# Fitting an antibody Fv to signal peptidase I

A charged protein surface is already well served by water, so a binder must replace the hydrogen bonds it displaces without crowding like charges together. This site on signal peptidase I from Geoalkalibacter subterraneus poses that problem, mixing carboxylates and arginines with a few nonpolar footholds. All structures and binding outcomes here are computed predictions, and none comes from an assay.

Target: MPYTLFVIDKKDTSVALGDFVAFYADERTRPWFEPGTLMIKEVRATAGDRIRIEKGQMFINDAEVDYGRIDPEVVSKIEEKKKVTPSFDREMVLEEMRFWVMGNQPRTFDSRYWGPISSEQIVGQAYPLF

Starting Fv: VH: DVQLQESGPSLVKPSQTLSLTCSVTGDSVTRNGWSWIRKFPGNRLEYMGYVSNRGRTSYNPSLKSRISITRDTSKNQYYLDLNSVTTEDTATYYCANFGLQYWGQGTLVTVSA VL: DIVLTQSPATLSVTPGNSVSLSCRASQSIIGFFHWYQQKSHESPRLLIKYVSVRESGIPSRFRGRGRGTRFRLSINSVETEDFGMYFCQQSEDNLKTFGGGTKLEIK

This is the structural model for those sequences.
Amino acid sequence: MPYTLFVIDKKDTSVALGDFVAFYADERTRPWFEPGTLMIKEVRATAGDRIRIEKGQMFINDAEVDYGRIDPEVVSKIEEKKKVTPSFDREMVLEEMRFWVMGNQPRTFDSRYWGPISSEQIVGQAYPLF
Amino acid sequence: DVQLQESGPSLVKPSQTLSLTCSVTGDSVTRNGWSWIRKFPGNRLEYMGYVSNRGRTSYNPSLKSRISITRDTSKNQYYLDLNSVTTEDTATYYCANFGLQYWGQGTLVTVSA
Amino acid sequence: DIVLTQSPATLSVTPGNSVSLSCRASQSIIGFFHWYQQKSHESPRLLIKYVSVRESGIPSRFRGRGRGTRFRLSINSVETEDFGMYFCQQSEDNLKTFGGGTKLEIK
């Protein structure tokens, strides 16, 4: 993402496609982020949307997504730390109260690698202050 | 400050429908998901199901043929209906948000002839 | 369904001593694992979310850890206010489930 300052509205935990949300990271981000680390990402899919990652390319409702490739350098870092070769290929329909969150850069560590967040992780909506 | 409060009968006869109301203050019922949970004698907790912020429901499979969770957005309330109850449905019933962070006080419902 | 098995069922402790409560899952849990406290005549209270993150207002003597199928709640220097039931809970699947509980009681 570009350098952007955000204000977090902790009283507004409603979530819509395209919103930026602040949320607590969970164990899936280890060892790069500790659980409870505050993260801000853009909501790119919501309940009922179909997520498909096939041969390293992500599709949402059959449409290619900007910055939707599984990045080789992120995979290399995961292999180095976890001592396994991960596969991120998947197909799923997002369940209720689940959100797919992404950054706007190829190497952003986001739902492509650790899956959707739950609404229970959400701290509030985040508003850029450009 | 989100607050939840259960209301409804404390005694229900077998084969009847158990109906409970949860009143929500401090949040809109349409801005979050809302759950029902029960605690049996002997301290076993069972998640019953939820209604999502979009009004969609998801139920514990063990209850799916008997349970209904609905909401009334104008009253800021949501409801539990459990059909065809037996004495095994005697429990303390709680309403809570989807993330189980805010809970009502609980209401004991006894199912007895 | 993900079955959570807590042990021990009852744990007797003198205030000031430390304890560890165990919860084992029938399937691997990546991150949606939580701990609740319930005192007599009260509703469950969220203590630890996402394995290790304390809820606001929870004393630092409560610590969660774990990975995969094995999780623990530690209470360092138990205080008299800590006695009651403790439940683990998972939200990894659509169906949330709870463990059977551990009763923490005064020795």
């Amino acid at each position: 993402m570009p350098y952007t300052l955000f204000v977090i509205d902790k009283k507004d935990t409603s979530v819509a496609l395209g919103d930026f949300v602040a949320f607590y990271a969970d164990e899936r981000t280890r060892p790069w982020f500790e659980p409870g680390t505050l993260m801000i990402k853009e909501v790119r899919a919501t309940a009922g949307d179909r997520i498909r990652i096939e041969k390293g390319q992500m599709f949402i409702n059959d449409a290619e997504v900007d910055y939707g490739r599984i990045d080789p350098e992120v995979v290399s870092k995961i292999e180095e730390k976890k001592k396994v070769t991960p596969s991120f290929d998947r197909e799923m329909v997002l369940e209720e109260m689940r959100f797919w969150v992404m950054g706007n850069q190829p190497r952003t560590f986001d739902s492509r690698y650790w899956g959707p967040i739950s609404s229970e992780q959400i701290v509030g909506q985040a508003y850029p202050l450009f | 400050d989100v607050q939840l409060q259960e209301s409804g009968p404390s005694l229900v006869k077998p084969s009847q429908t158990l109906s409970l109301t949860c009143s929500v203050t401090g949040d809109s019922v349409t801005r979050n998901g809302w759950s029902w949970i029960r605690k049996f004698p002997g301290n076993r907790l069972e998640y019953m199901g939820y209604v999502s912020n979009r009004g969609r429901t998801s139920y514990n499979p063990s209850l799916k043929s008997r349970i209904s969770i609905t909401r009334d957005t104008s009253k800021n309330q949501y409801y539990l209906d459990l059909n065809s109850v037996t004495t095994e449905d005697t429990a303390t019933y709680y309403c809570a948000n989807f993330g189980l962070q805010y809970w009502g006080q609980g209401t004991l419902v006894t199912v007895s002839a | 369904d993900i079955v959570l098995t807590q042990s021990p069922a009852t744990l007797s402790v003198t205030p000031g001593n430390s304890v560890s409560l165990s919860c084992r899952a029938s399937q691997s849990i990546i991150g949606f694992f939580h701990w609740y406290q319930q005192k007599s005549h009260e509703s469950p209270r969220l203590l630890i979310k996402y394995v290790s993150v304390r809820e606001s207002g929870i004393p630092s003597r409560f610590r969660g850890r774990g990975r995969g199928t094995r999780f623990r709640l530690s209470i360092n220097s138990v205080e008299t206010e800590d006695f009651g039931m403790y439940f683990c809970q998972q939200s990894e699947d659509n169906l949330k489930t709870f463990g059977g509980g551990t009763k923490l009681e005064i020795k």

Numbering is sequential along each chain. Binder residues carry the label VH or VL, and unlabelled residues belong to the target. Initially, VH gathers around Glu96 and Met97, while VL meets Tyr24, Arg28, Glu120 and Gln121. Each mutant is made from, and compared with, the incumbent, the best design so far.

## VH serine 52 to aspartate

On this prediction, VH serine 52 to aspartate would make binding much weaker. The serine, in CDR-H2, hydrogen-bonds to Glu96 and rests against Met97. The mutant cannot be placed reliably on the target, plausibly because a hydrogen-bond donor gives way to a carboxylate that repels Glu96. The serine stays.

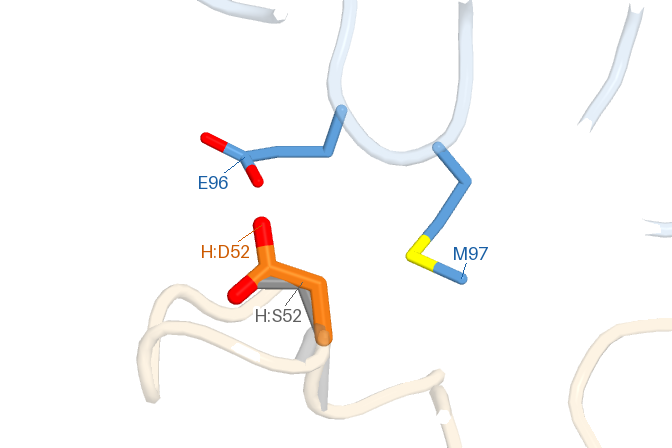
VH serine 52 to aspartate, overlaid on the earlier pose, with the old side chain gray, the new one orange, and target Glu96 and Met97 blue. In every panel, a dashed line is a polar contact in that particular model; the description keeps to bonds found in a majority of the models.

## VL isoleucine 30 to glutamate

VL isoleucine 30 to glutamate gives a predicted affinity gain and becomes the incumbent. Both CDR-L1 side chains lie against Arg28, with no salt bridge modelled. Elsewhere, VL Asn94 gains hydrogen bonds to Arg98 and the Glu96 backbone, and the VL Glu92 backbone bonds to Arg98. These may outweigh the loss of the VL Lys96 salt bridge to Glu120 and the VH Tyr50 contact with Met97.

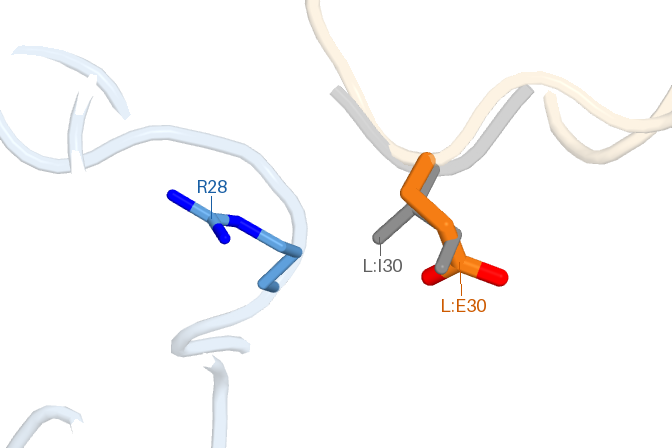
VL isoleucine 30 to glutamate, beside target Arg28.

## VL histidine 34 to tyrosine and VL tyrosine 50 to histidine

Pairing VL histidine 34 to tyrosine with VL tyrosine 50 to histidine is computed to be binding-neutral. The new CDR-L1 tyrosine still hydrogen-bonds to Glu120. The CDR-L2 histidine keeps the bond to the Glu120 backbone but loses that to Gln121, while VL Lys96 regains its salt bridge. These exchanges may cancel, and neither mutation is kept.

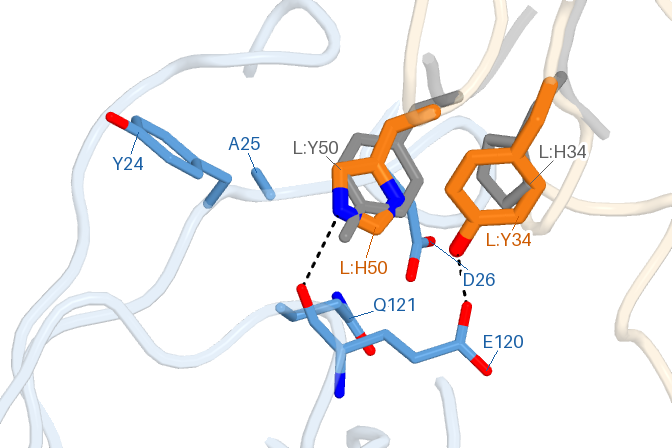
VL histidine 34 to tyrosine and VL tyrosine 50 to histidine, with target Tyr24, Asp26, Glu120 and Gln121.

## VL asparagine 94 to glycine

Against the incumbent, VL asparagine 94 to glycine likely loses on predicted binding. The CDR-L3 asparagine hydrogen-bonds to Arg98 and the Glu96 backbone, whereas glycine only grazes Glu95. VL Ser91 also loses its bond to Glu120. The amide appears to support a wider polar network, and it stays.

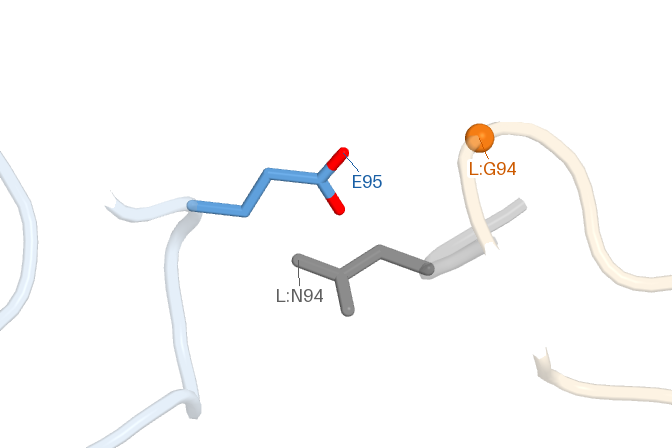
VL asparagine 94 to glycine near target Glu95, with the old binder overlaid on the new pose.

## VH glycine 33 to lysine

On this prediction, VH glycine 33 to lysine would weaken binding greatly. The CDR-H1 glycine lies just within reach of Met97, and the mutant yields no dependable complex. A long side chain may not fit here, or the loop may need glycine's flexibility. The incumbent stands.

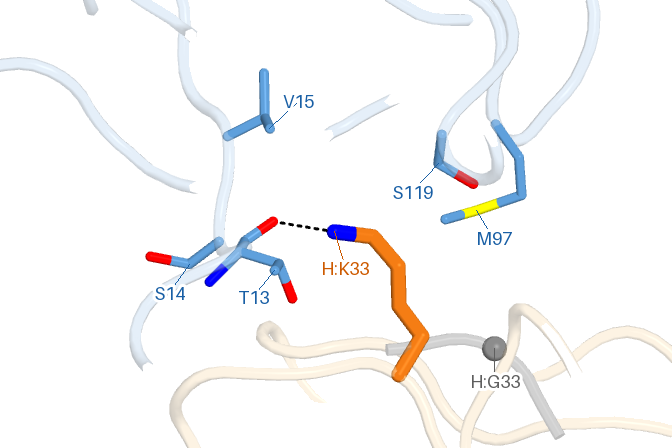
VH glycine 33 to lysine, with target Ser14, Met97 and Ser119.

## VH arginine 54 to asparagine and VL valine 51 to glutamate

VH arginine 54 to asparagine with VL valine 51 to glutamate gives a large predicted affinity loss and is discarded. The arginine forms a salt bridge with Glu96 and bonds to the Ala47 backbone, while the valine contacts Glu27. The mutant's placement is uncertain. Removing an attraction, introducing a repulsion, or both could be responsible.

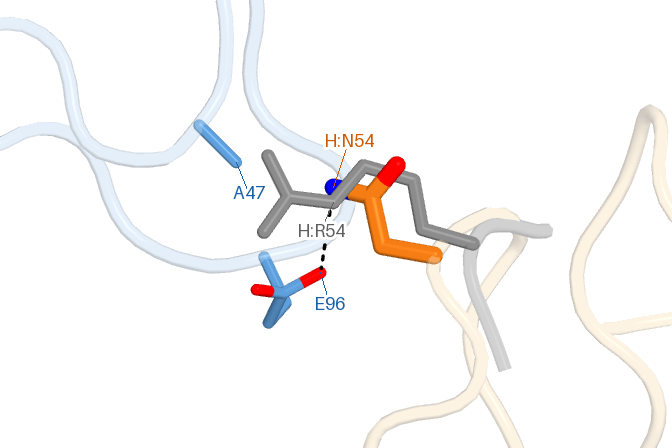
VH arginine 54 to asparagine, with target Ala47 and Glu96.

## VH serine 52 to glycine

VH serine 52 to glycine is a large loss for modelled binding. Glycine lacks the hydroxyl that bonds to Glu96, and no trustworthy arrangement emerges. Since glycine adds no charge, repulsion cannot explain both mutants at this position. The small donor itself seems to matter, and it is retained.

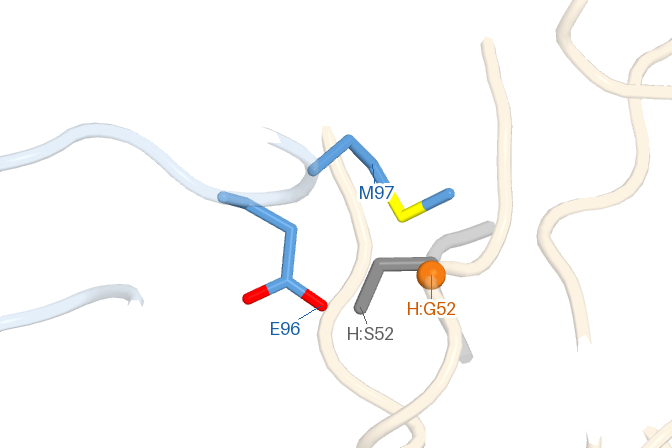
VH serine 52 to glycine, with target Glu96 and Met97.

## VL glycine 31 to lysine

Against the incumbent, VL glycine 31 to lysine is expected to lose heavily on binding. The CDR-L1 glycine only brushes Glu27. Although lysine could complement that acid, the mutant has no convincing docked structure, perhaps through crowding or a distorted loop. Glycine remains.

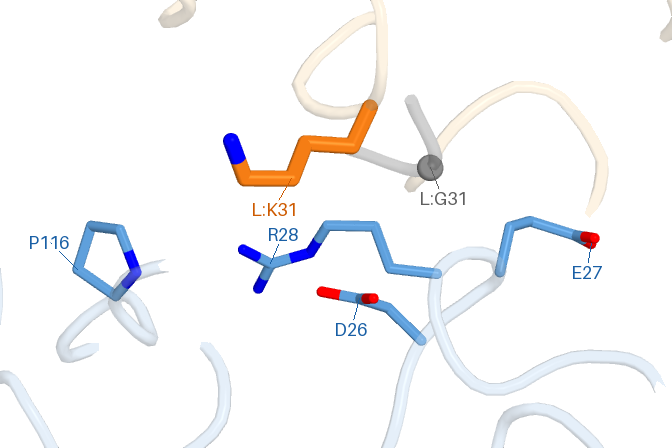
VL glycine 31 to lysine, with target Asp26, Glu27 and Arg28.

## VL serine 52 to isoleucine

On this prediction, VL serine 52 to isoleucine would leave binding about the same. The CDR-L2 serine skims Glu27, Arg30 and Pro35, while isoleucine settles against Pro35. This nonpolar contact apparently adds little, and the mutation is not carried forward.

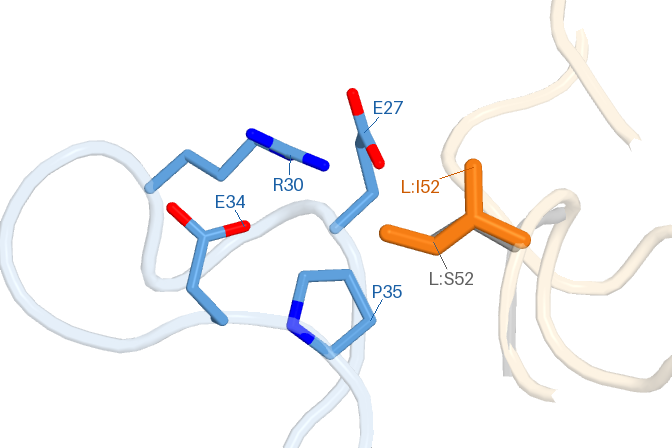
VL serine 52 to isoleucine, with target Glu27, Arg30 and Pro35.

## VL phenylalanine 32 to valine

VL phenylalanine 32 to valine gives a large predicted affinity gain and becomes the incumbent. The CDR-L1 ring contacts Arg28, Ser118 and Gln121, whereas valine sits against Glu120 and Gln121. VL Glu30 gains a backbone-to-backbone hydrogen bond with Arg28, VH Phe98 reaches Glu120, and VL Tyr50 meets Tyr24. Less bulk may allow a closer fit, despite losses that include the VL His34 bond to Glu120.

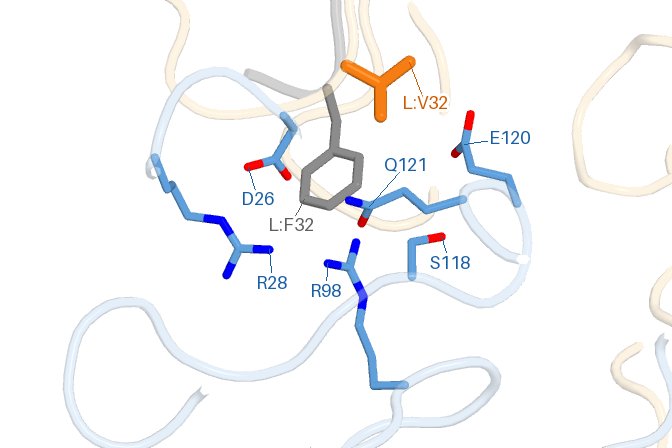
VL phenylalanine 32 to valine, with target Arg28, Ser118, Glu120 and Gln121.

## VL isoleucine 29 to valine and VL valine 32 to proline

VL isoleucine 29 to valine with VL valine 32 to proline is a gain for predicted binding, and both are kept. Their own contacts hardly change: VL Val29 grazes Glu27, and VL Pro32 rests on Glu120 and Gln121. However, Glu27 gains a backbone-to-backbone hydrogen bond with VL Glu30 and a salt bridge with framework VL Arg67. Proline's rigidity may help shape the loop, but neither mutation is tested alone.

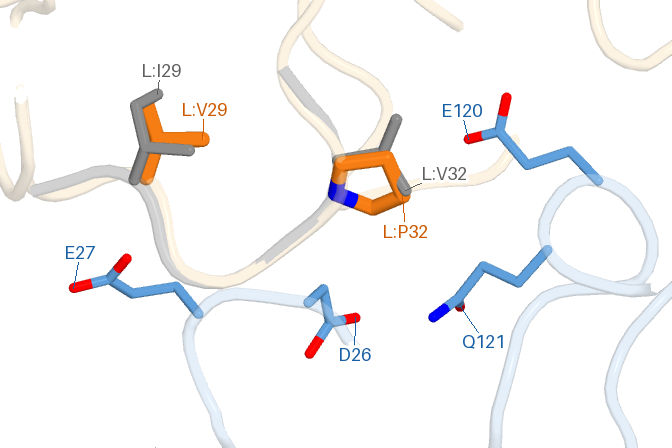
VL isoleucine 29 to valine and VL valine 32 to proline, with target Glu27, Glu120 and Gln121.

## VH serine 52 to glycine and VL lysine 96 to arginine

Against the incumbent, VH serine 52 to glycine with VL lysine 96 to arginine likely loses heavily on computed binding. The CDR-L3 arginine turns a marginal Glu120 contact into a salt bridge, but Glu96 loses its serine hydrogen bond and its salt bridge with VH Arg54. The earlier single mutant points to glycine as the probable cause. Neither mutation is kept.

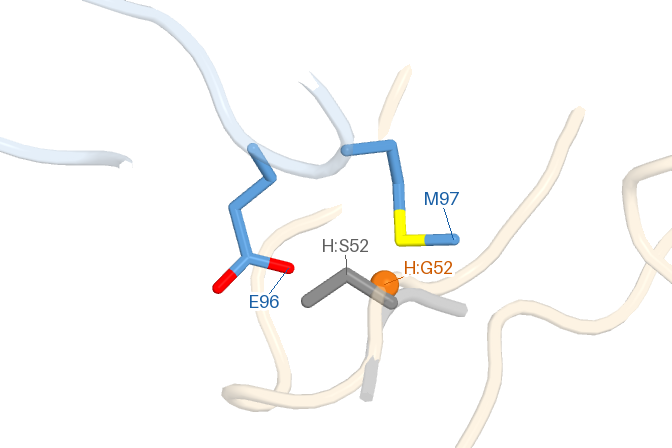
VH serine 52 to glycine, beside target Glu96 and Met97.

## VL serine 91 to glutamate

On this prediction, VL serine 91 to glutamate would make binding weaker. The CDR-L3 serine hydrogen-bonds to Glu120. Glutamate instead pairs with Arg98 but brings negative charge close to Glu120, and hydrogen bonds from VL Glu92 and VL Asn94 disappear. The new salt bridge seems not to repay that disruption, so serine stays.

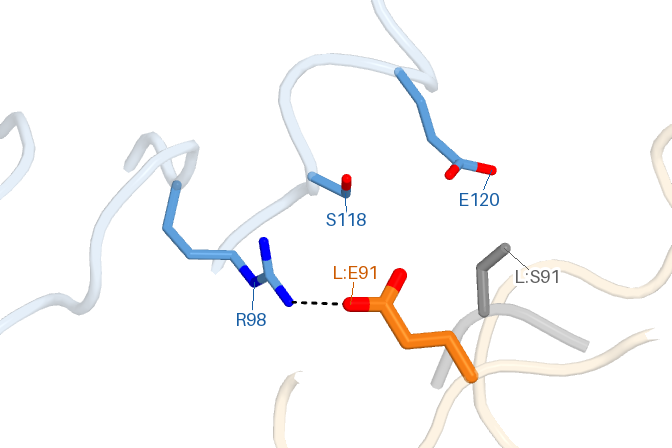
VL serine 91 to glutamate, with target Arg98, Ser118 and Glu120.

## VL histidine 34 to arginine and VL serine 91 to phenylalanine

VL histidine 34 to arginine with VL serine 91 to phenylalanine gives a large predicted affinity loss. Arginine forms a salt bridge with Glu120, which the histidine now scarcely reaches. Phenylalanine trades the serine's hydrogen bond for contact with Ser118 and Glu120, and VL Pro32 parts from Glu120 and Gln121. Bulk from either mutation may spoil the fit, and both are dropped.

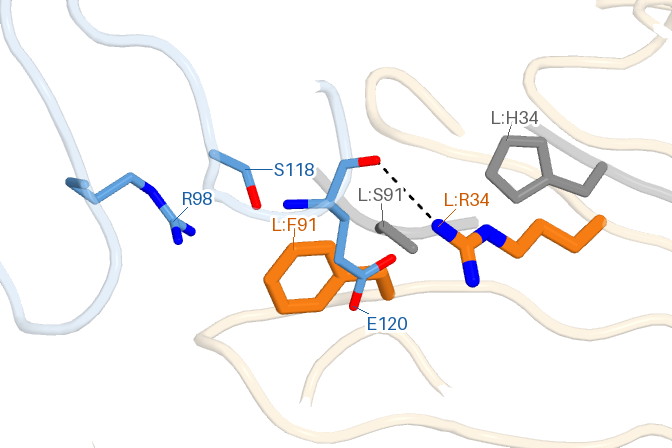
VL histidine 34 to arginine and VL serine 91 to phenylalanine, with target Arg98, Ser118 and Glu120.

## VL glutamate 30 to leucine

VL glutamate 30 to leucine is binding-neutral in the model. Both residues bond to Glu27 through backbone atoms, which may explain the tolerance. Negative charge therefore looks dispensable here, at least in the present loop. The incumbent keeps glutamate.

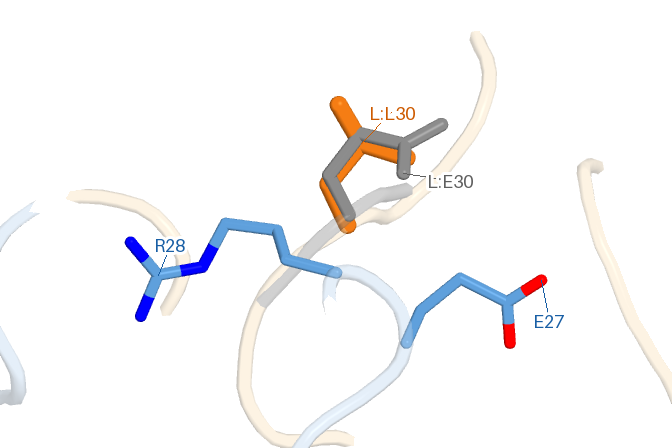
VL glutamate 30 to leucine, with target Glu27 and Arg28.

## VL lysine 49 to isoleucine

Against the incumbent, VL lysine 49 to isoleucine is predicted to lose on binding by a wide margin. This framework lysine lies against Tyr24 and hydrogen-bonds to it. Isoleucine makes only glancing contact with Leu5 and Leu129, and VL Asn94 loses its bond to Glu95. Lysine's reach and amino group probably matter, and it stays.

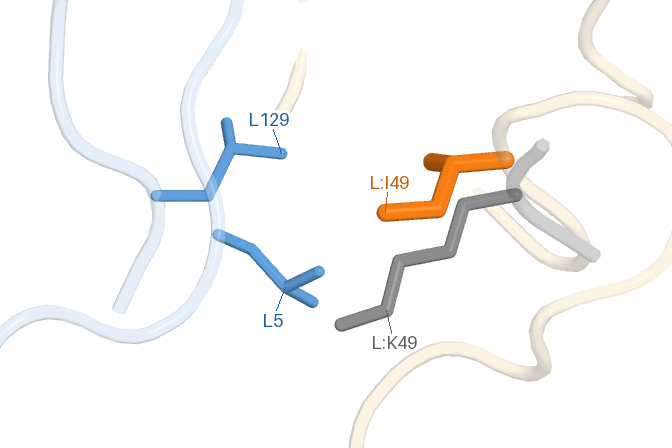
VL lysine 49 to isoleucine near target Leu5 and Leu129, with the old binder overlaid on the new pose.

## VL valine 29 to isoleucine and VL glutamate 30 to phenylalanine

On this prediction, VL valine 29 to isoleucine with VL glutamate 30 to phenylalanine would make little difference to binding. Isoleucine, like valine, merely brushes Glu27. Phenylalanine preserves the backbone bond and adds contact with Glu27 and Arg28, perhaps offset by loss of the VL Asn94 bond to Glu95. The incumbent stands.

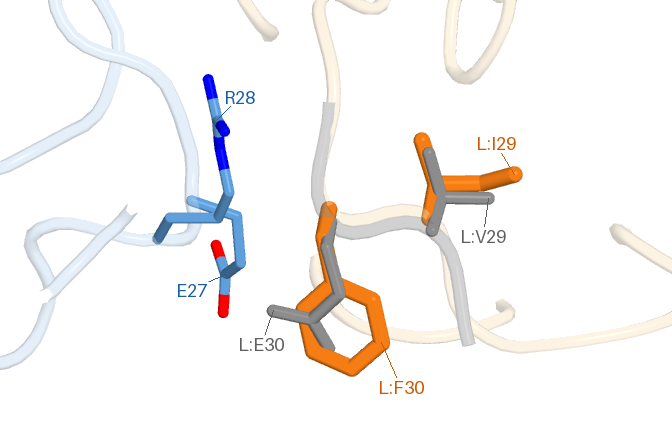
VL valine 29 to isoleucine and VL glutamate 30 to phenylalanine, with target Glu27 and Arg28.

## The resulting design and what the target favors

The best design carries VL isoleucine 29 to valine, VL isoleucine 30 to glutamate and VL phenylalanine 32 to proline, all in CDR-L1. It is predicted to bind far better than the starting Fv, with a confidently modelled interface.

Final Fv: VH: DVQLQESGPSLVKPSQTLSLTCSVTGDSVTRNGWSWIRKFPGNRLEYMGYVSNRGRTSYNPSLKSRISITRDTSKNQYYLDLNSVTTEDTATYYCANFGLQYWGQGTLVTVSA VL: DIVLTQSPATLSVTPGNSVSLSCRASQSVEGPFHWYQQKSHESPRLLIKYVSVRESGIPSRFRGRGRGTRFRLSINSVETEDFGMYFCQQSEDNLKTFGGGTKLEIK

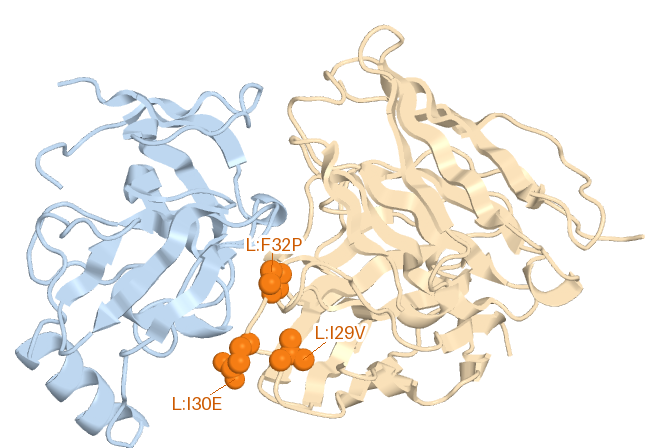
The final complex, with the target pale blue, the binder pale orange, and side chains that differ from the start as orange spheres.

The predictions favor hydrogen-bond donors matched to their partners: small hydroxyls at VH Ser52 for Glu96 and VL Ser91 for Glu120, an amide at VL Asn94 for Glu95, Glu96 and Arg98, and the long amine of VL Lys49 for Tyr24. Salt bridges from VH Arg31, VH Arg54 and VL Arg67 accompany these, as do aromatic contacts from VH Tyr50, VH Phe98 and VL Tyr50, though none of these residues is tested alone.

In CDR-L1, the predictions favor a compact nonpolar residue at VL position 32, against Glu120 and Gln121. VL position 30 then bonds through its backbone and accepts varied side chains. They disfavor lysine in place of VH Gly33 or VL Gly31, acids facing Glu96 or Glu120, and new salt bridges bought at the expense of the serine hydrogen bonds.